A phenylalanine sits on a strand of the translation elongation factor-like protein from Candidatus Niyogibacteria, close to a histidine and a pair of valines, with largely polar loops around them. Here a 67-residue helical minibinder is fitted to that site, one substitution at a time. All structures and effects on binding are computed, and none has been checked by experiment.

Target sequence: MAKDKPLGKVSHYFDKAMVAVIKLDGGLKVGDEVKFVKGEEEFSQTIDSMQIEHESIKSAKKGQETAVKVNQPAREGTLVYKA

Starting binder: NFGARVESMNLEEAERYYRQYRLAYGLFRREARENGDPEAARYAREAGRDLEYLARAIGRHRRARQQ

Here is the predicted structure of the unmutated complex.
């Protein structure tokens, strides 16, 4: 599906805090809606804030890692798609 | 025990964890300040301690490579 190429993949997940670190293969902005998929589990959410290496930012791009708060578990290996 | 896990890491793994933990640490610090969230403050303290373990391990690895 459109979901032909992921926007990124979760490279690390902080379980208790529900924070996912995403390695990006495409652009992501605060306000974007994304879908997290692993196996048969999936959920969508809006990205409300992002943290990258040096600062809190409104957008991130291919090659960067960003930390985001997630509404449901997004363990390492979860694929991320632009909704 | 995170300290024990760090002891088993090679340099590349420790550096990767350090980068990832720094991202989460920044997010927790911001949430604690902006939202007054005591759980975010706790997560920031925990991540900060974990970053200290990682920094010491990285330092040990780098010094060993220089000798």
């Amino acid at each position: 599906m459109a979901k032909d190429k992921p926007l990124g993949k979760v490279s690390h997940y902080f379980d208790k805090a529900m924070v996912a670190v995403i390695k990006l293969d495409g652009g992501l902005k605060v306000g974007d809606e994304v879908k997290f998929v692993k196996g048969e589990e999936e959920f969508s959410q809006t990205i409300d804030s992002m943290q990258i290496e040096h600062e809190s930012i409104k957008s991130a791009k291919k090659g960067q890692e960003t930390a985001v708060k997630v509404n449901q578990p997004a363990r390492e290996g979860t694929l991320v798609y632009k909704a | 025990n995170f300290g024990a896990r760090v002891e088993s890491m090679n340099l590349e793994e420790a550096e990767r964890y350090y980068r990832q933990y720094r991202l989460a640490y920044g997010l927790f610090r911001r949430e604690a300040r902006e939202n007054g969230d005591p759980e975010a403050a706790r997560y920031a303290r925990e991540a900060g301690r974990d970053l200290e373990y990682l920094a010491r391990a990285i330092g040990r690895h780098r010094r060993a490579r220089q000798q």

The binder's second helix supplies most of the starting interface, from Y17 to R30, while Y43 reaches a target loop from the third helix.

## Step 1: position 30

Changing R to L at position 30 of the binder weakens the modelled interaction. The arginine hydrogen bonds to target S49 and S56, whereas leucine only grazes S56. A hydrocarbon side chain is probably a poor match for these loop serines, and R30 stays.

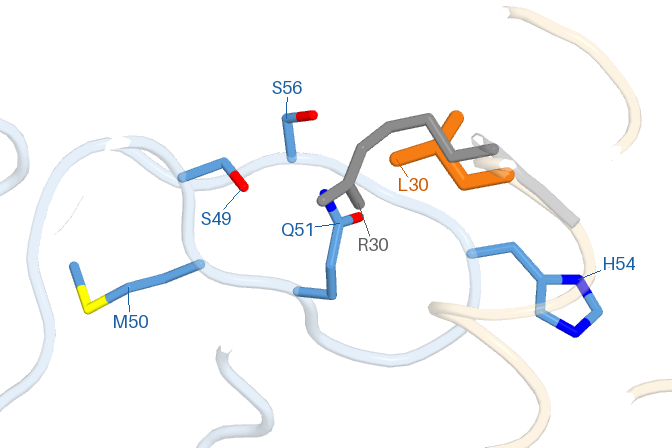
R to L at position 30 near target S49 and S56, with the old side chain gray, the new one orange and target residues blue. Dashes in these pictures mark polar contacts in a single prediction; the description keeps to bonds found in a majority of the models.

## Step 2: position 21

With Y to F at position 21, predicted affinity decreases. The ring still meets target F14, but without its hydroxyl it loses target H12. Binder Y43 also drops its hydrogen bond to the backbone of target K16. Either loss could contribute, and Y21 is kept.

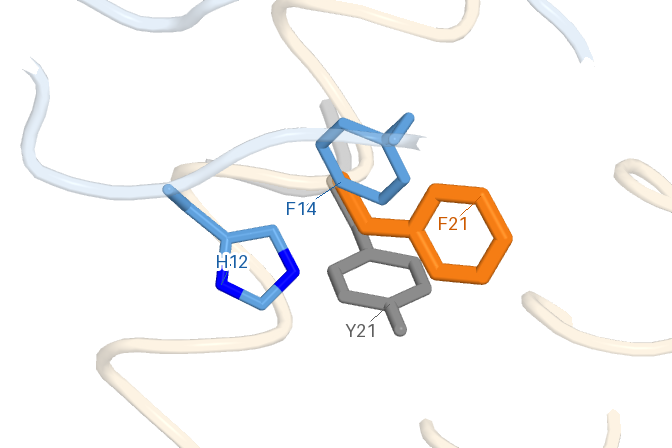
Y to F at position 21, beside target H12 and F14.

## Step 3: position 20

Substituting Q to W at position 20 strengthens the modelled interaction. Tryptophan keeps the glutamine's contacts with target H12 and V21, extends to S11 and hydrogen bonds to E65. Nearby, binder L23 gains target V21, while binder Y21 loses target H12. The indole likely suits these strands because it combines a broad face with a hydrogen bond donor. This becomes the best design so far.

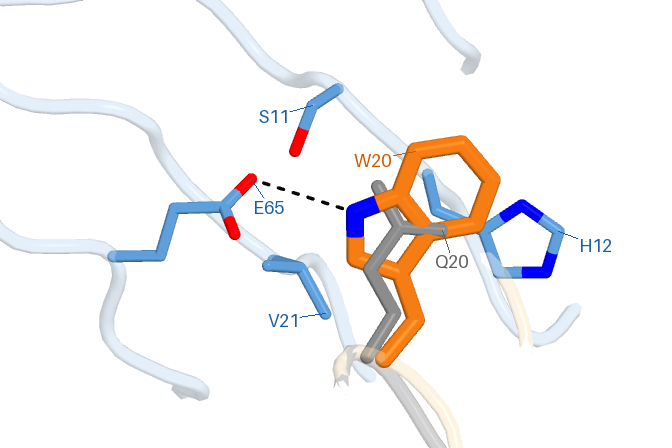
Q to W at position 20, with target S11, H12, V21 and E65.

## Step 4: position 23

Predicted affinity falls sharply with L to Y at position 23. Leucine nestles against target V21, I52 and E65, but the tyrosine variant cannot be placed reliably on the target. The ring may be too bulky for the space, and L23 stays.

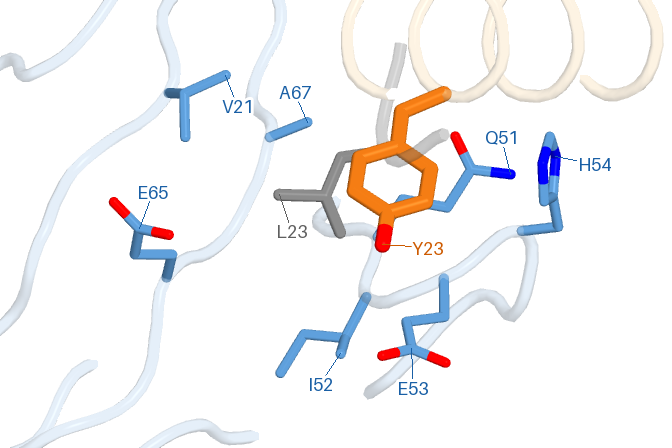
L to Y at position 23, among target V21, I52 and E65.

## Step 5: position 22

R to Q at position 22 leaves predicted affinity about the same. In the best design so far, the arginine rests against target H54 and hydrogen bonds to it. Glutamine keeps only the bond, which appears to be enough. The substitution is not carried forward.

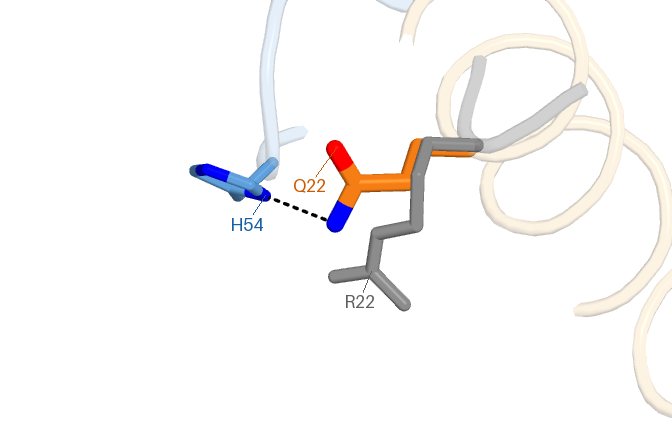
R to Q at position 22, next to target H54.

## Step 6: position 43

After Y to F at position 43, the modelled interaction is essentially unchanged. Phenylalanine gives up the hydrogen bond to the backbone of target K16 but still lies against K16 and A17. This suggests that the ring matters more than the hydroxyl. The binder keeps Y43.

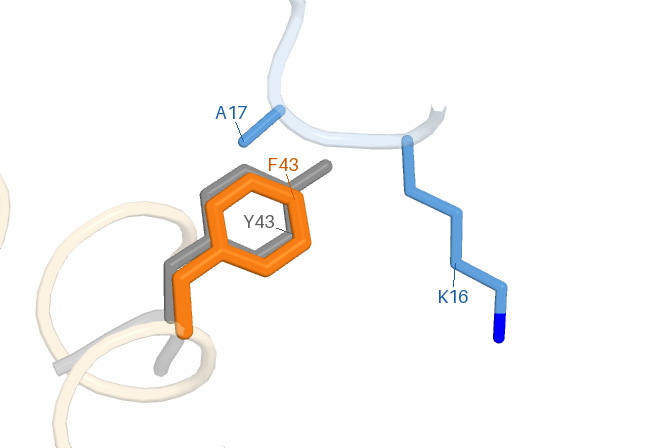
Y to F at position 43, beside target K16 and A17.

## Step 7: position 28

F to Y at position 28 makes little difference to predicted affinity. Phenylalanine touches target A17 and V19, while tyrosine reaches only A17, so the ring's contact with V19 may contribute little. F28 remains in the best design so far.

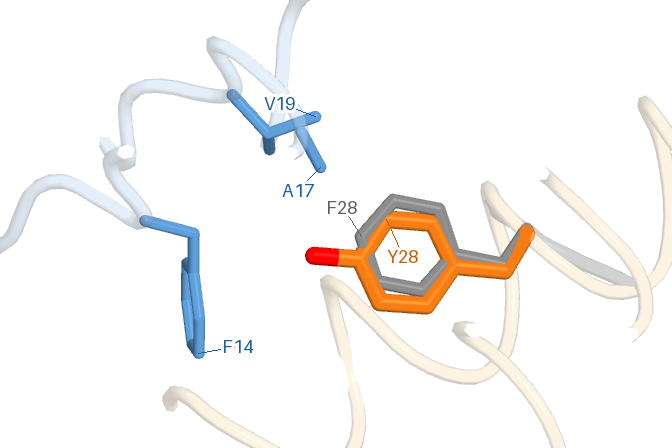
F to Y at position 28, with target F14, A17 and V19.

## Step 8: position 43

The modelled interaction gets weaker with Y to A at position 43. Alanine makes no lasting contact with the target, giving up both the backbone hydrogen bond and the packing against K16 and A17. A new salt bridge from binder E46 to target K16 apparently cannot make up for the ring, and Y43 stays.

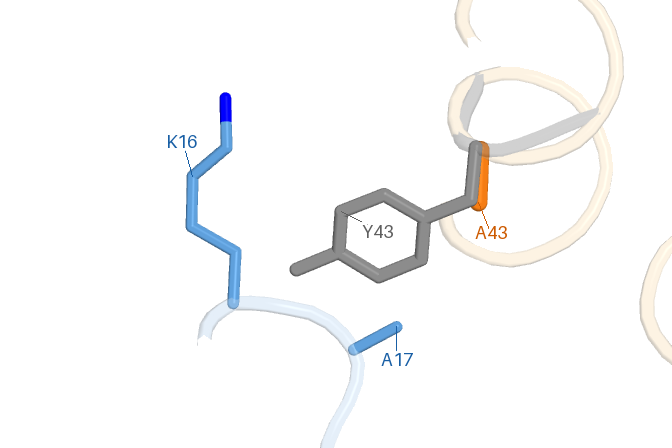
Y to A at position 43, near target K16 and A17.

## Step 9: position 20

W to R at position 20 greatly decreases predicted affinity. Arginine still touches target H12 and V21 and forms a salt bridge with E65, but it loses S11, and binder L23 loses target V21. Pairing charges seems a poor replacement for a broad ring here, so W20 is retained.

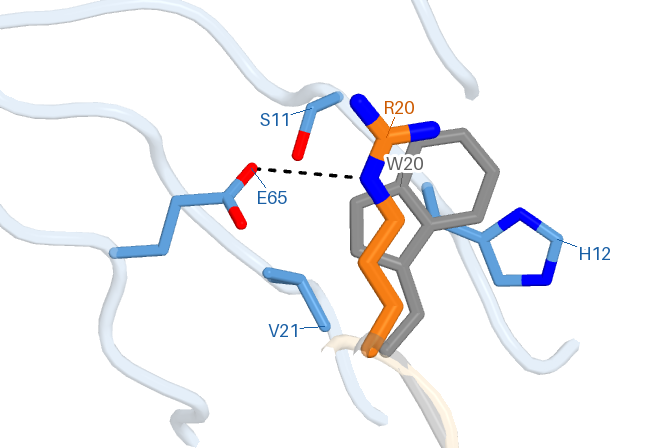
W to R at position 20, with target S11, H12, V21 and E65.

## Step 10: position 20

With W to L at position 20, the modelled interaction gets much weaker. Leucine holds on to target H12 and V21 but neither reaches S11 nor bonds to E65. Binder R16 gains a hydrogen bond to the backbone of target S11, without making up the difference. Hydrophobic character alone appears insufficient, and W20 stays.

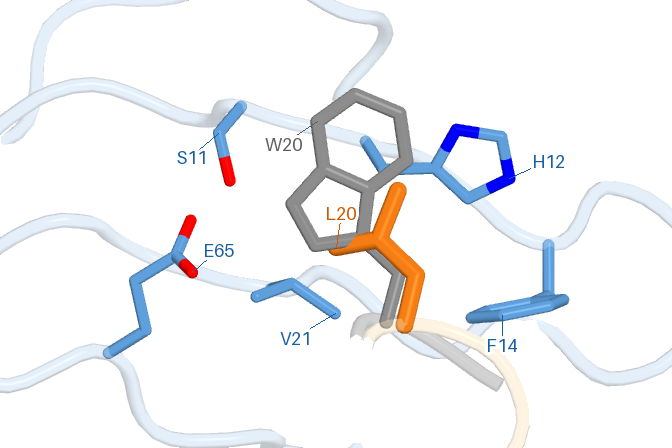
W to L at position 20, among target S11, H12, V21 and E65.

## Step 11: position 23

L to F at position 23 brings a large decrease in predicted affinity. Where leucine fits against target V21, I52 and E65, phenylalanine yields no trustworthy bound arrangement. Since tyrosine behaves alike, the likely trouble is the size or shape of the ring. L23 is kept.

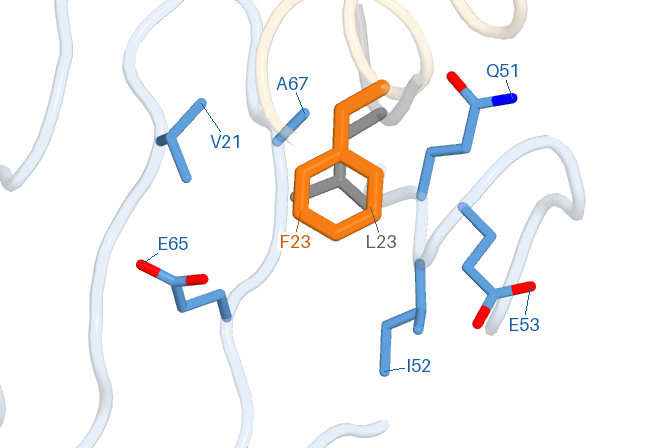
L to F at position 23, near target V21, I52 and E65.

## Step 12: position 20

Predicted affinity holds roughly steady with W to Y at position 20. Tyrosine covers target S11, H12 and V21 and adds F14. It lacks the hydrogen bond to target E65, which now forms a salt bridge with binder R19. Set beside glutamine, arginine and leucine, this points to a preference for a large aromatic face. The best design so far keeps W20.

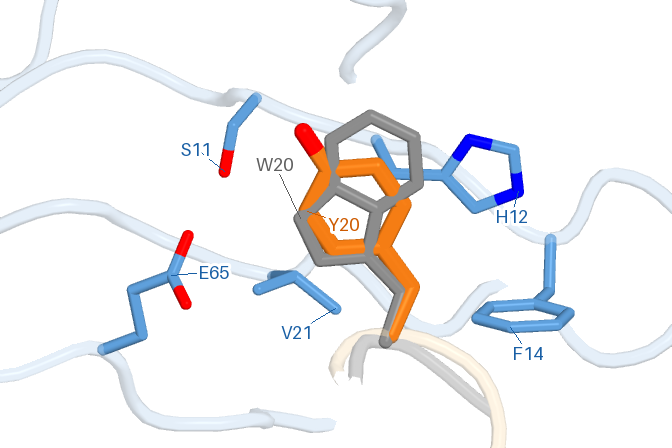
W to Y at position 20, with target S11, H12, F14, V21 and E65.

## Step 13: position 43

Y to K at position 43 makes the modelled interaction far weaker. Lysine touches target A17 but loses the packing and hydrogen bond at K16, and binder R22 loses its bond to target H54. Repulsion from the positive charge of target K16 could explain why lysine costs more than alanine. Y43 stays.

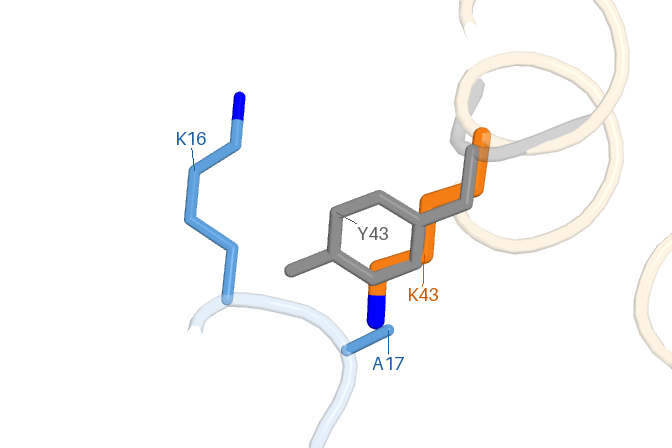
Y to K at position 43, next to target K16 and A17.

## Step 14: position 28

With F to L at position 28, predicted affinity increases. Leucine meets target A17 and V19, just as phenylalanine does. Elsewhere, binder L23 gains target Q51, and binder Y43 loses its bond to the backbone of target K16. The contacts do not clearly explain the gain, though a smaller side chain may let the helix settle more comfortably. The design with W20 and L28 is now the best design so far.

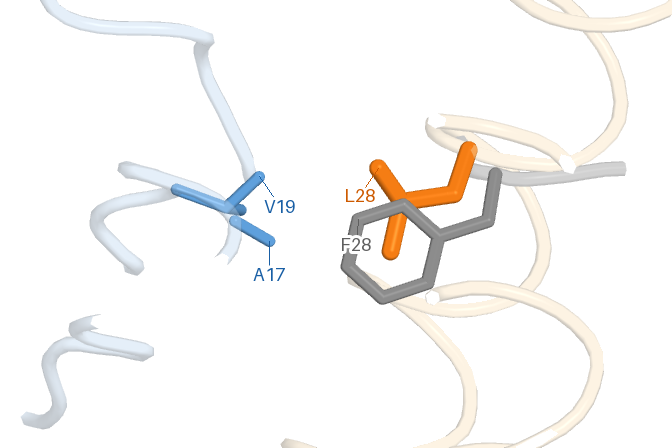
F to L at position 28, beside target A17 and V19.

## Step 15: position 30

R to S at position 30 leaves the modelled interaction about as strong as before. By now the arginine only leans on target S56, without its earlier hydrogen bonds, and serine scarcely reaches that residue. There may be less to lose than in step 1, or a small polar residue may suit this edge better than leucine. R30 is retained.

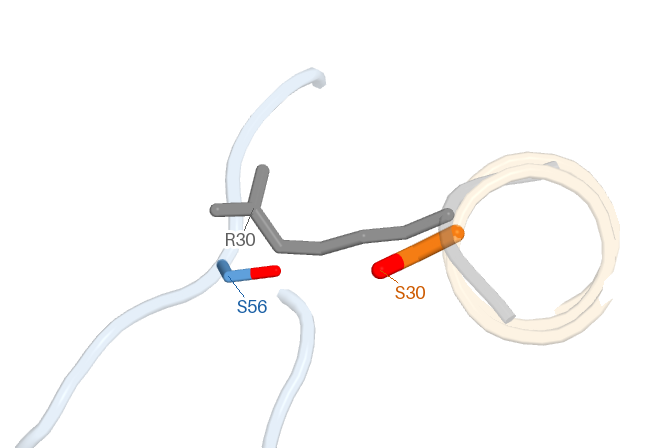
R to S at position 30, near target S56.

## Step 16: position 27

Predicted affinity drops steeply with L to G at position 27. Leucine lies across target Q51, A67 and V68, while glycine just brushes Q51. Binder L23 also loses target Q51, and binder L28 loses target V19. Glycine probably leaves a gap in the middle of the interface and may loosen the helix as well. L27 stays.

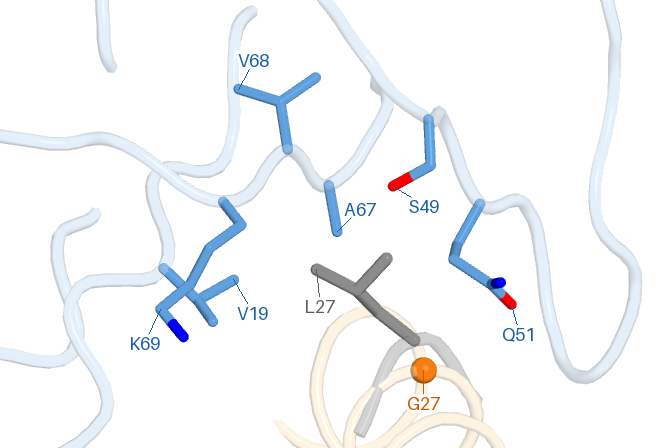
L to G at position 27, among target V19, Q51, A67 and V68.

## Step 17: position 43

Y to P at position 43 weakens the modelled interaction. The packing against target K16 and A17 disappears, and proline may also distort the third helix. Binder Y17 and W20 gain target F14, binder A24 gains target V19, and binder L23 loses target Q51. These shifts apparently do not offset the missing ring, and Y43 is kept.

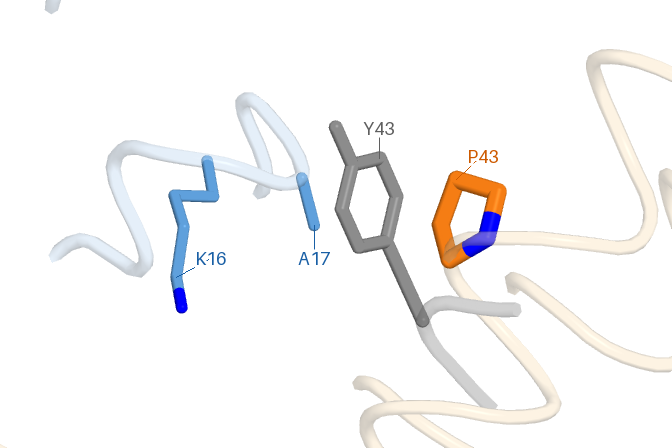
Y to P at position 43, with target K16 and A17.

## The resulting design

The best design overall comes from step 14 and carries Q to W at position 20 and F to L at position 28. Its predicted affinity is much higher than that of the starting binder, and its interface is modelled with confidence.

Final binder: NFGARVESMNLEEAERYYRWYRLAYGLLRREARENGDPEAARYAREAGRDLEYLARAIGRHRRARQQ

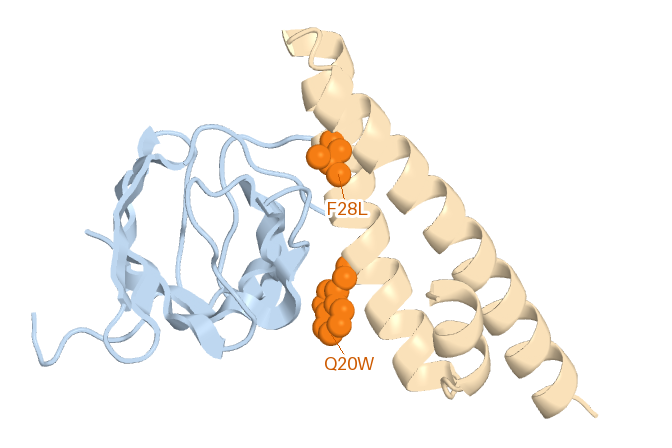
The whole final complex, with the target pale blue, the binder pale orange and the substituted side chains, W20 and L28, as orange spheres.

## What this target wants

The predictions favor a helix that lays a mostly hydrophobic face across the target's strands, with each side chain sized to its spot. Binder position 20 does best with a large aromatic, W or Y, over target S11, H12 and V21. Leucine is favored at binder position 23 against target I52 and E65, at position 27 against target Q51, A67 and V68, and at position 28 against target A17 and V19.

Around that core, the models prefer tyrosine to phenylalanine at position 21, and either ring at position 43 against target K16 and A17. The polar edge is more forgiving, accepting glutamine at position 22 and serine at position 30. For predicted affinity, the choices to avoid are arginine or leucine at 20, an aromatic ring at 23, glycine at 27, leucine at 30, and loss of the ring at 43, especially to lysine.